User: The target is a SnoaL-like domain-containing protein from Actinomycetes.

Target sequence: MSENKRTVERYLDGFRKNDHAQILSCLTDDITWTVYGAFKLSGKQAYDEAIDGPGFIQPPTLDLVRMVEQDDVIMAELTGEARRTDGSVMRMSMAEVFVMRGGLIAERRAWVIELKENDHR

Starting nanobody sequence: EVQLLESGGGEVQPGGSLRLSCAASGFDFGLALISWYRQAPGKQREWVSVIVSSGGTDYAESVKGRFTISRDNAKNTLYLQMSSLRAEDTAVYYCAKIFVDSFLYQIYWGQGTLVTVKP

The two are predicted to dock like this:
């Protein structure tokens, strides 16, 4: 497994533990995070403030379906679940693009889709 | 309950300026991640700018250098200072509270305020 893939796996593990230091250690100082259709954030400080929030009970379950790597880009397919503060469970499918630099994540671009009963259609 | 009320929209000539305001309640404003979005006629709503609790900001490329987001925590108010306005900035502008968690987000919307840049 490549160094870049190991970094992404350590990053995902950090979210499962809600370990801010572990997550941030996987990022460059100039990290950018785009969630298409939603927002963009830049820098580790903004990233740290967005790792967890009051709308969901932490930590989420995250299942890495696969990662593929070409050059300095990793594409990851994930599924997961999170509980909202009202007790409802959100199931999701996610596509993530990580642009790597020096073994760290420099850019994260994400597509996040909430799943219903027909989670493959 | 989250409440967001935008104001300050109106008509302006190209190159002009406007300041939008968003009065917020129902959450801890000083700890919040709050954004502006806009929706032009016939288009999908798009993200414009965000401010995080520590004061860090980010902008869509189309408005960078022309728009400034800010917040007044004592007044629970978010602002968008718009300058060098262009026809393509015509849209309904929405204030939004974003809850972000890891790989998830949830957005609560205001009612919107219309900005029209006249030819």
């Amino acid at each position: 497994m490549s160094e870049n893939k190991r970094t992404v796996e350590r990053y995902l593990d950090g979210f499962r533990k809600n370990d801010h230091a572990q997550i941030l250690s996987c990022l460059t100082d100039d990290i950018t995070w785009t969630v298409y259709g939603a927002f963009k954030l830049s820098g580790k400080q903004a990233y740290d403030e967005a790792i967890d929030g009051p709308g969901f009970i932490q930590p989420p379950t995250l299942d890495l379906v696969r990662m593929v790597e070409q050059d300095d880009v990793i594409m990851a397919e994930l599924t997961g679940e999170a509980r909202r503060t009202d007790g409802s469970v959100m199931r999701m499918s996610m596509a993530e693009v990580f642009v790597m630099r020096g073994g760290l994540i420099a850019e994260r671009r994400a597509w996040v889709i909430e799943l219903k009963e027909n989670d493959h259609r | 309950e989250v409440q967001l009320l935008e104001s300050g929209g109106g008509e302006v000539q190209p190159g002009g300026s406007l300041r939008l305001s968003c009065a917020a309640s129902g959450f801890d404003f000083g700890l919040a991640l709050i954004s502006w979005y806009r929706q032009a006629p016939g288009k999908q709503r798009e993200w414009v700018s965000v401010i995080v609790s520590s004061g860090g900001t980010d902008y869509a490329e189309s408005v960078k250098g022309r728009f400034t987001i800010s917040r007044d925590n004592a007044k629970n108010t978010l602002y968008l200072q718009m300058s060098s306005l262009r026809a393509e900035d015509t849209a309904v502008y929405y204030c939004a509270k974003i809850f972000v968690d890891s790989f998830l987000y949830q957005i609560y919307w205001g009612q919107g305020t219309l900005v029209t840049v006249k030819p």

Model: All structures and binding changes here are computational predictions, not measurements.

User: After S102Y+Y105F, how well is the nanobody predicted to bind?

Model: Probably about as well as before, so the starting design remains the current lead. In CDR3, Y102 reaches target Y11, L12 and M94 and hydrogen-bonds to E96, while F105 loses target V35 and V112. The pose shifts and framework Y37 lets go of target A38, so gains and losses may cancel.

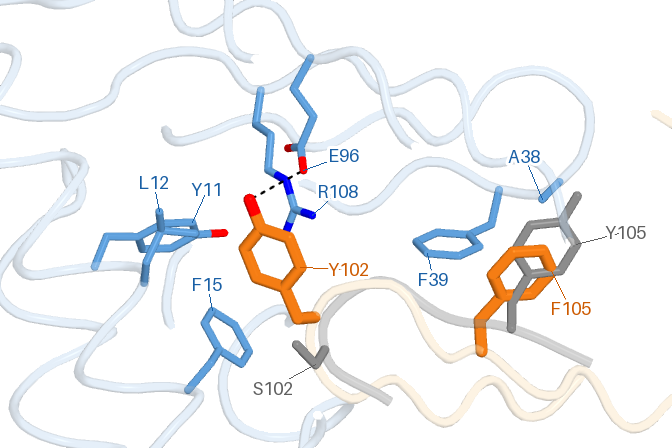
S102Y+Y105F, with old side chains gray, new ones orange, and target residues including F15, F39 and E96 blue. Here and below, any dashes link polar atoms that lie close in one sampled model; some don't hold up in repeat predictions, and the text doesn't count them.

User: If the D101Y candidate were built, would it beat the current lead?

Model: Probably not; they are predicted to be even, and the lead stays. Tyrosine touches more of the target's D52 to P60 stretch and hydrogen-bonds to the Q58 backbone, but the added contact brings no evident benefit.

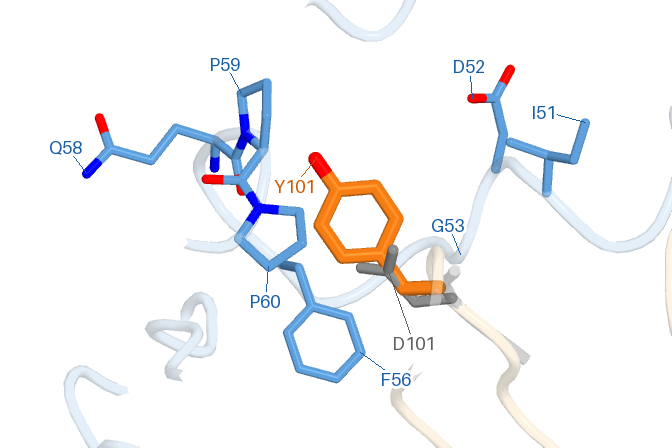
D101Y beside target D52, F56, Q58 and P60.

User: Does S53I+D101N impair binding?

Model: No, predicted binding improves greatly, and this becomes the current lead. In CDR2, I53 trades a side-chain hydrogen bond to target E49 for packing, keeping its backbone bond. N101 bonds to the target's G53 backbone instead of Q58, and binder S102 gains hydrogen bonds to target A50 and I51. CDR3 may sit more snugly, though neither mutation can be credited alone.

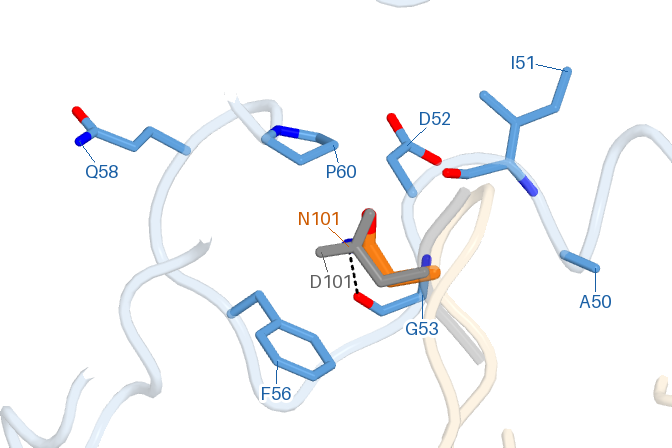
D101N near target D52, G53, F56 and Q58.

User: Is S102T an upgrade or a downgrade?

Model: A predicted downgrade. Threonine keeps serine's hydrogen bonds and adds contact with target P60, but binder N101 loses target D52 and G53, and binder L33 loses target L41. The extra methyl may nudge the loop out of place.

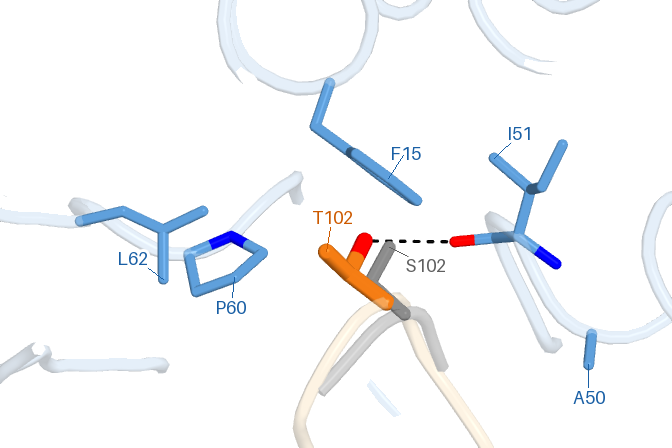
S102T among target F15, A50, I51 and P60.

User: How well does the nanobody bind after V52I+I98K+Y105F?

Model: Far less well, by prediction. In the lead, V52 rests on target A46 and E49, while I98 and Y105 both meet target F39. The candidate has no reliably modelled placement, so its contacts cannot explain the drop. A lysine charge beside that aromatic ring is one possible cause.

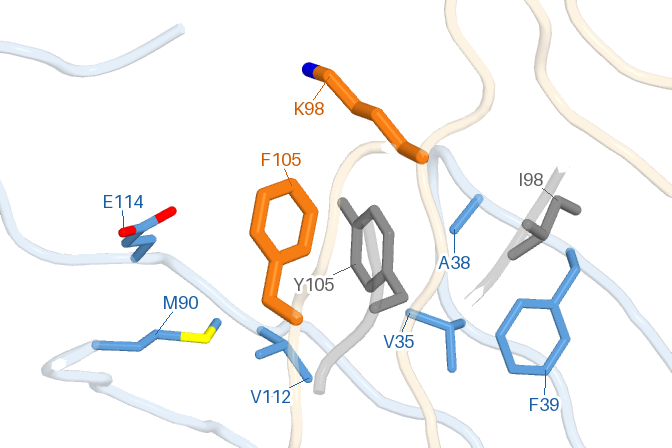
I98K+Y105F with target V35, A38, F39 and V112.

User: Would an N101P candidate outdo the current lead?

Model: Probably not; it is expected to fall far short, and the model finds no convincing pose. Proline cannot reproduce asparagine's hydrogen bond to target G53, and its ring restricts the backbone, which may distort CDR3.

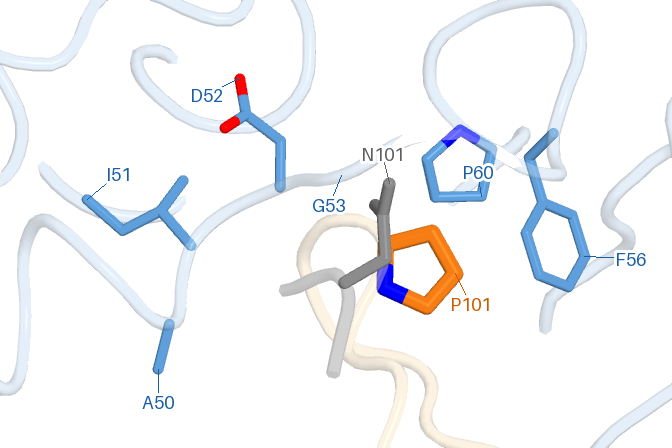
N101P with target D52, G53 and F56.

User: Does V50Y impair binding?

Model: Yes, predicted binding is severely impaired. V50 in CDR2 lies against target L41, and with tyrosine the binding arrangement becomes uncertain. The ring is plausibly too large for that space.

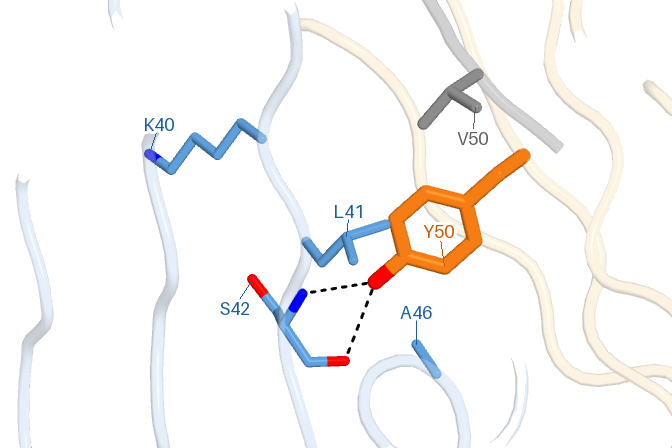
V50Y with target K40, L41, S42 and A46.

User: Is F103L a step up or down?

Model: A step down in the predictions. F103 in CDR3 fills a largely hydrophobic pocket lined by target L12, F15, L62, M94, E96 and R108. Leucine reaches only L62, M92 and M94 there, and binder N101 and S102 lose hydrogen bonding. It seems too small to anchor the loop as well.

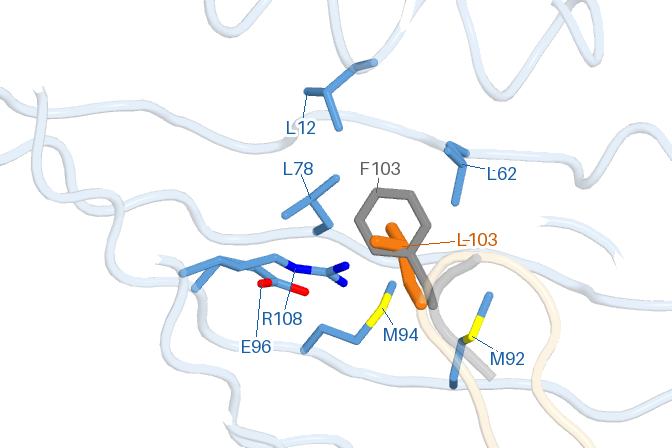
F103L among target L12, L62, M92 and M94.

User: After Q106E, how well does it bind?

Model: Better than before, according to the model, so Q106E joins the current lead. Glutamine at this CDR3 position only grazes target R84. Glutamate is similar in size but negatively charged, and it settles against the arginine in a salt bridge, the likely source of the gain.

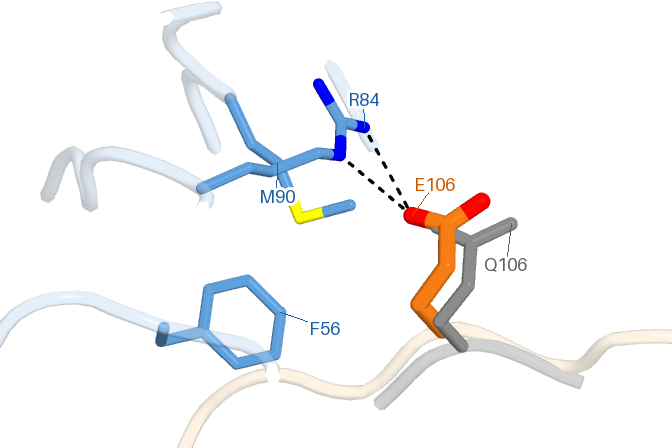
Q106E near target F56, R84 and M90.

User: Assuming V100I were built, would it beat the current lead?

Model: Probably not; the prediction is a tie, so valine stays. Both residues nestle against target W33, F39 and A50 and form a backbone hydrogen bond with G53. This CDR3 site apparently has room for another carbon without rewarding it.

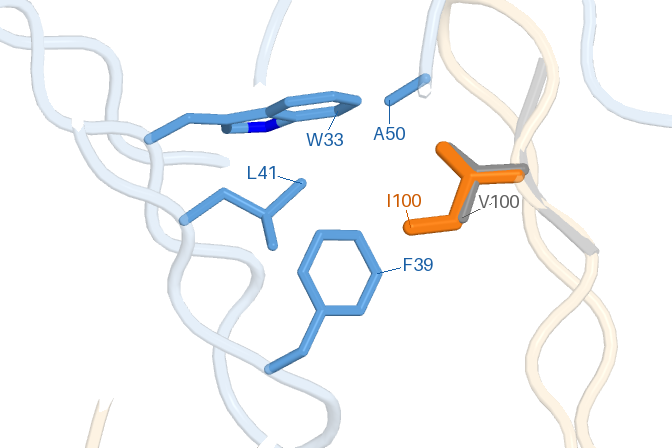
V100I beside target W33, F39, L41 and A50.

User: Does D58M+L104I+Y105T weaken binding?

Model: Yes, the computed loss is large. M58 in CDR2 cannot make aspartate's hydrogen bonds to target S42. I104 slips off target A82, M90 and M92, and T105 gives up tyrosine's hold on target V35, A38, F39 and V112. With several patches eroding together, no single mutation can be blamed.

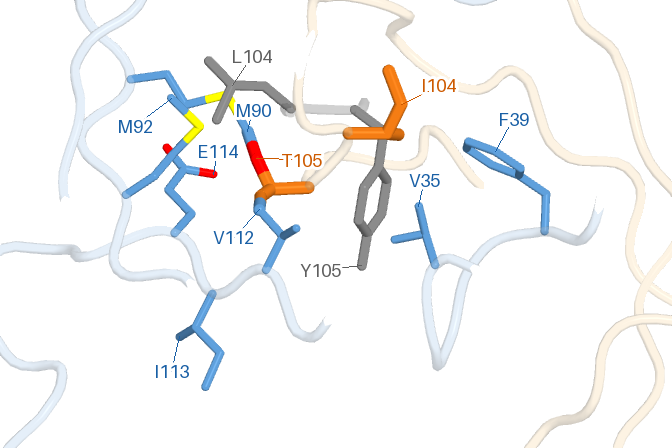
L104I+Y105T with target V35, F39, M90 and M92.

User: Is D58A+V100I an upgrade or a downgrade?

Model: A downgrade, as modelled. A58 loses the hydrogen bonds to target S42 and the packing on L41, and only brushes K40. I100 keeps valine's contacts and is neutral alone in this same lead, which points to D58A as the cause.

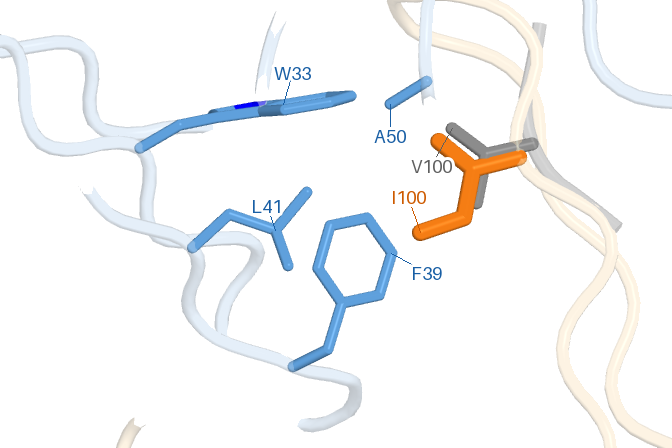
V100I with target W33, F39 and A50.

User: How does binding fare after L33V?

Model: It is predicted to be much weaker. L33 in CDR1 leans on target L41, whereas the shorter valine finds no lasting contact. Binder W47, V52 and S54 also lose packing, suggesting that reach at position 33 helps seat this whole side of the interface.

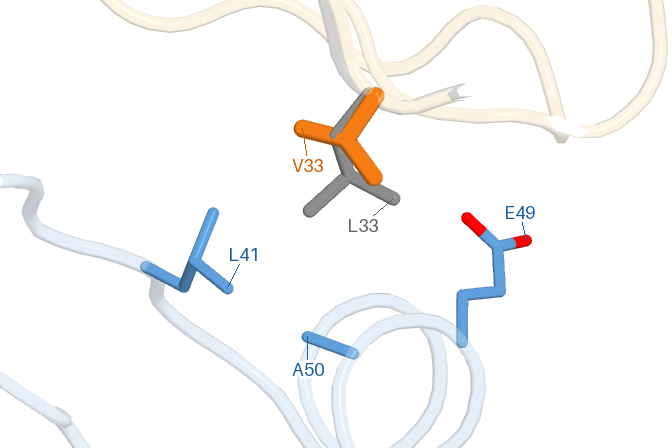
L33V near target L41, E49 and A50.

User: Would L33V+F99Q+S102M overtake the current lead?

Model: Probably not; its computed binding falls far behind. V33 again loses target L41, and Q99 keeps target P54 but not G55. M102 reaches target N18 and P60 but sheds some of serine's hydrogen bonds. L33V alone causes a large predicted drop, so the effect of the other two is unclear.

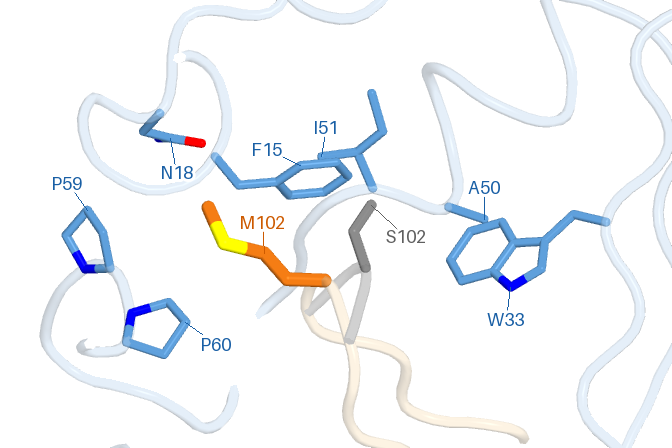
S102M among target F15, N18, I51 and P60.

User: Does F99V impair binding?

Model: No, it improves predicted binding and is carried into the current lead. Phenylalanine at this CDR3 position lies on target P54 and G55, while valine touches P54 and F56. A compact hydrophobic side chain may suit that loop better, though so small a contact change hardly settles it.

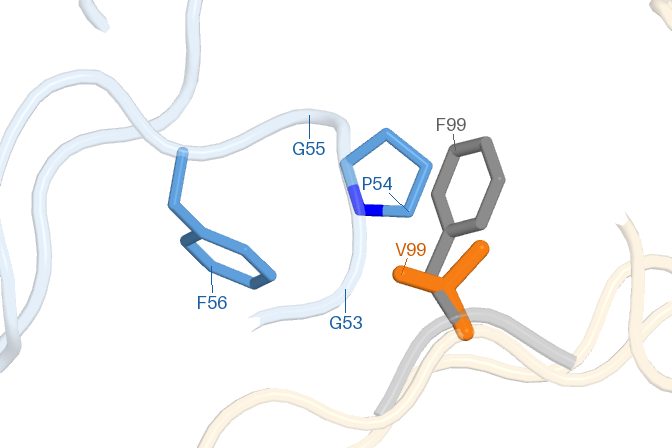
F99V beside target G53, P54, G55 and F56.

User: Is N101Y+F103Y a move up or down?

Model: Down, in the model. Y101 spreads over more surface but forfeits the hydrogen bond to target G53. Y103 loses target L12, F15 and E96, perhaps because its hydroxyl fits the pocket poorly. Tyrosine at 101 only matches aspartate in the starting design, so giving up asparagine could also contribute.

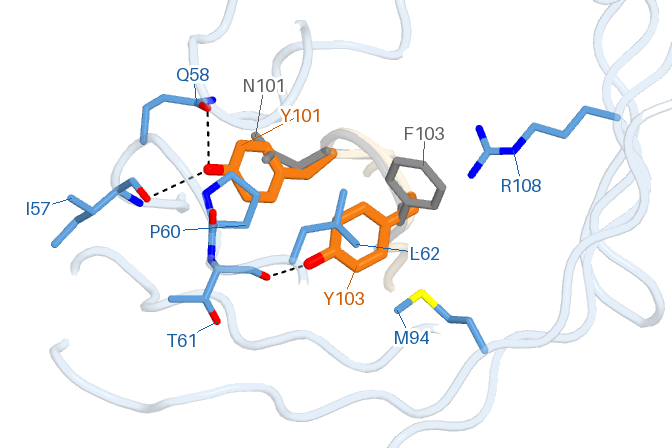
N101Y+F103Y with target Q58, P60, L62, M94 and R108.

User: After L33F+V100I+Y105H, how well does it bind?

Model: It is expected to bind better, and all three enter the current lead. F33 keeps target L41 and extends to E49 and A50. I100 holds the same contacts, and H105 retains target A38 and F39 but loses V35. Binder V50 and V52 give up some packing. The wider reach of F33 is a plausible explanation, but no candidate isolates it.

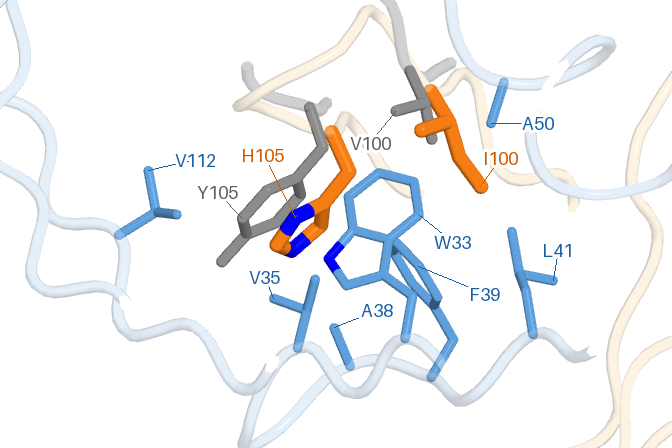
V100I+Y105H near target W33, V35, A38 and F39.

User: If I53A+D58A+S102R were built, would it beat the current lead?

Model: Probably not; it is predicted to trail by a wide margin. A53 stops packing against target E49, and A58 loses the bonds to target S42. R102 finds new hydrogen bonds to target F15 and N18 but drops those to A50 and R108. The losses probably add up, in unknown shares.

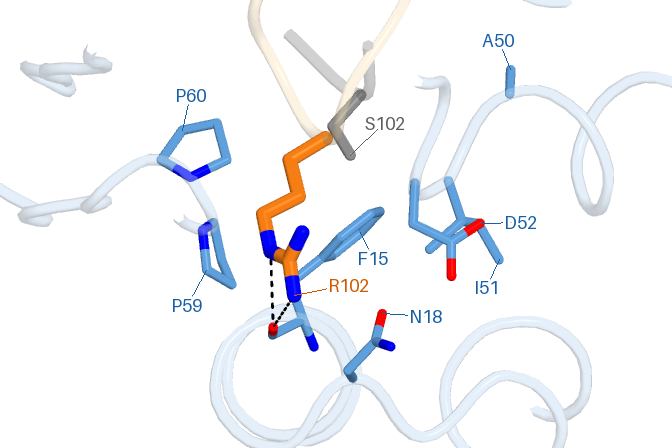
S102R among target F15, N18, A50 and I51.

User: Which candidate ranks highest overall?

Model: The one carrying L33F+S53I+F99V+V100I+D101N+Y105H+Q106E. It is predicted to bind far better than the starting design, with a confidently modelled interface.

Its sequence: EVQLLESGGGEVQPGGSLRLSCAASGFDFGLAFISWYRQAPGKQREWVSVIVISGGTDYAESVKGRFTISRDNAKNTLYLQMSSLRAEDTAVYYCAKIVINSFLHEIYWGQGTLVTVKP

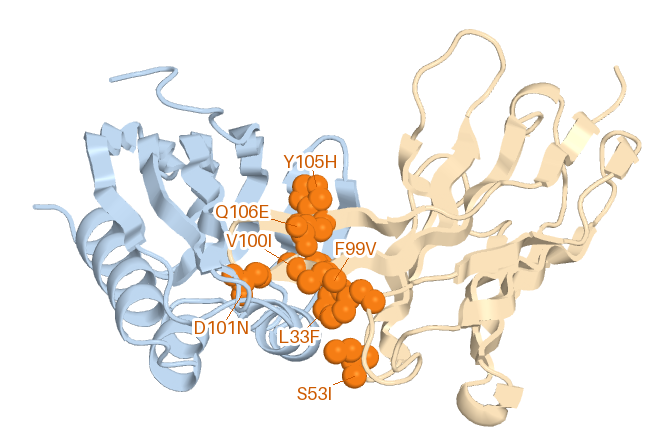
The whole final complex, with the target pale blue, the binder pale orange and side chains that differ from the start as orange spheres.

User: What does this target want from a binder?

Model: The predictions favor a CDR3 that combines hydrophobic anchors with hydrogen bonds to the target's backbone. Binder F103 fills the pocket around target F15, L62 and M94, and valine or isoleucine at 100 covers target W33 and F39. Between them, the small polar N101 and S102 bond to target A50, I51 and G53. Valine is preferred to phenylalanine at 99, and glutamate at 106 pairs with target R84. Every lead keeps L104 against target M92 and a ring at 105 against target A38 and F39.

Outside CDR3, the predictions favor a large hydrophobic residue at 33 over target L41, and aspartate at 58 bonding to target S42. Binder I53 and S54 hold target E49, while framework Y37 and W47 engage the strand around target A38.

They argue against shortening 33, stripping the polar group from 58, putting tyrosine at 50 or proline at 101, and replacing F103 with leucine. No candidate with a larger residue at 102 comes out ahead, even when it touches more of the target.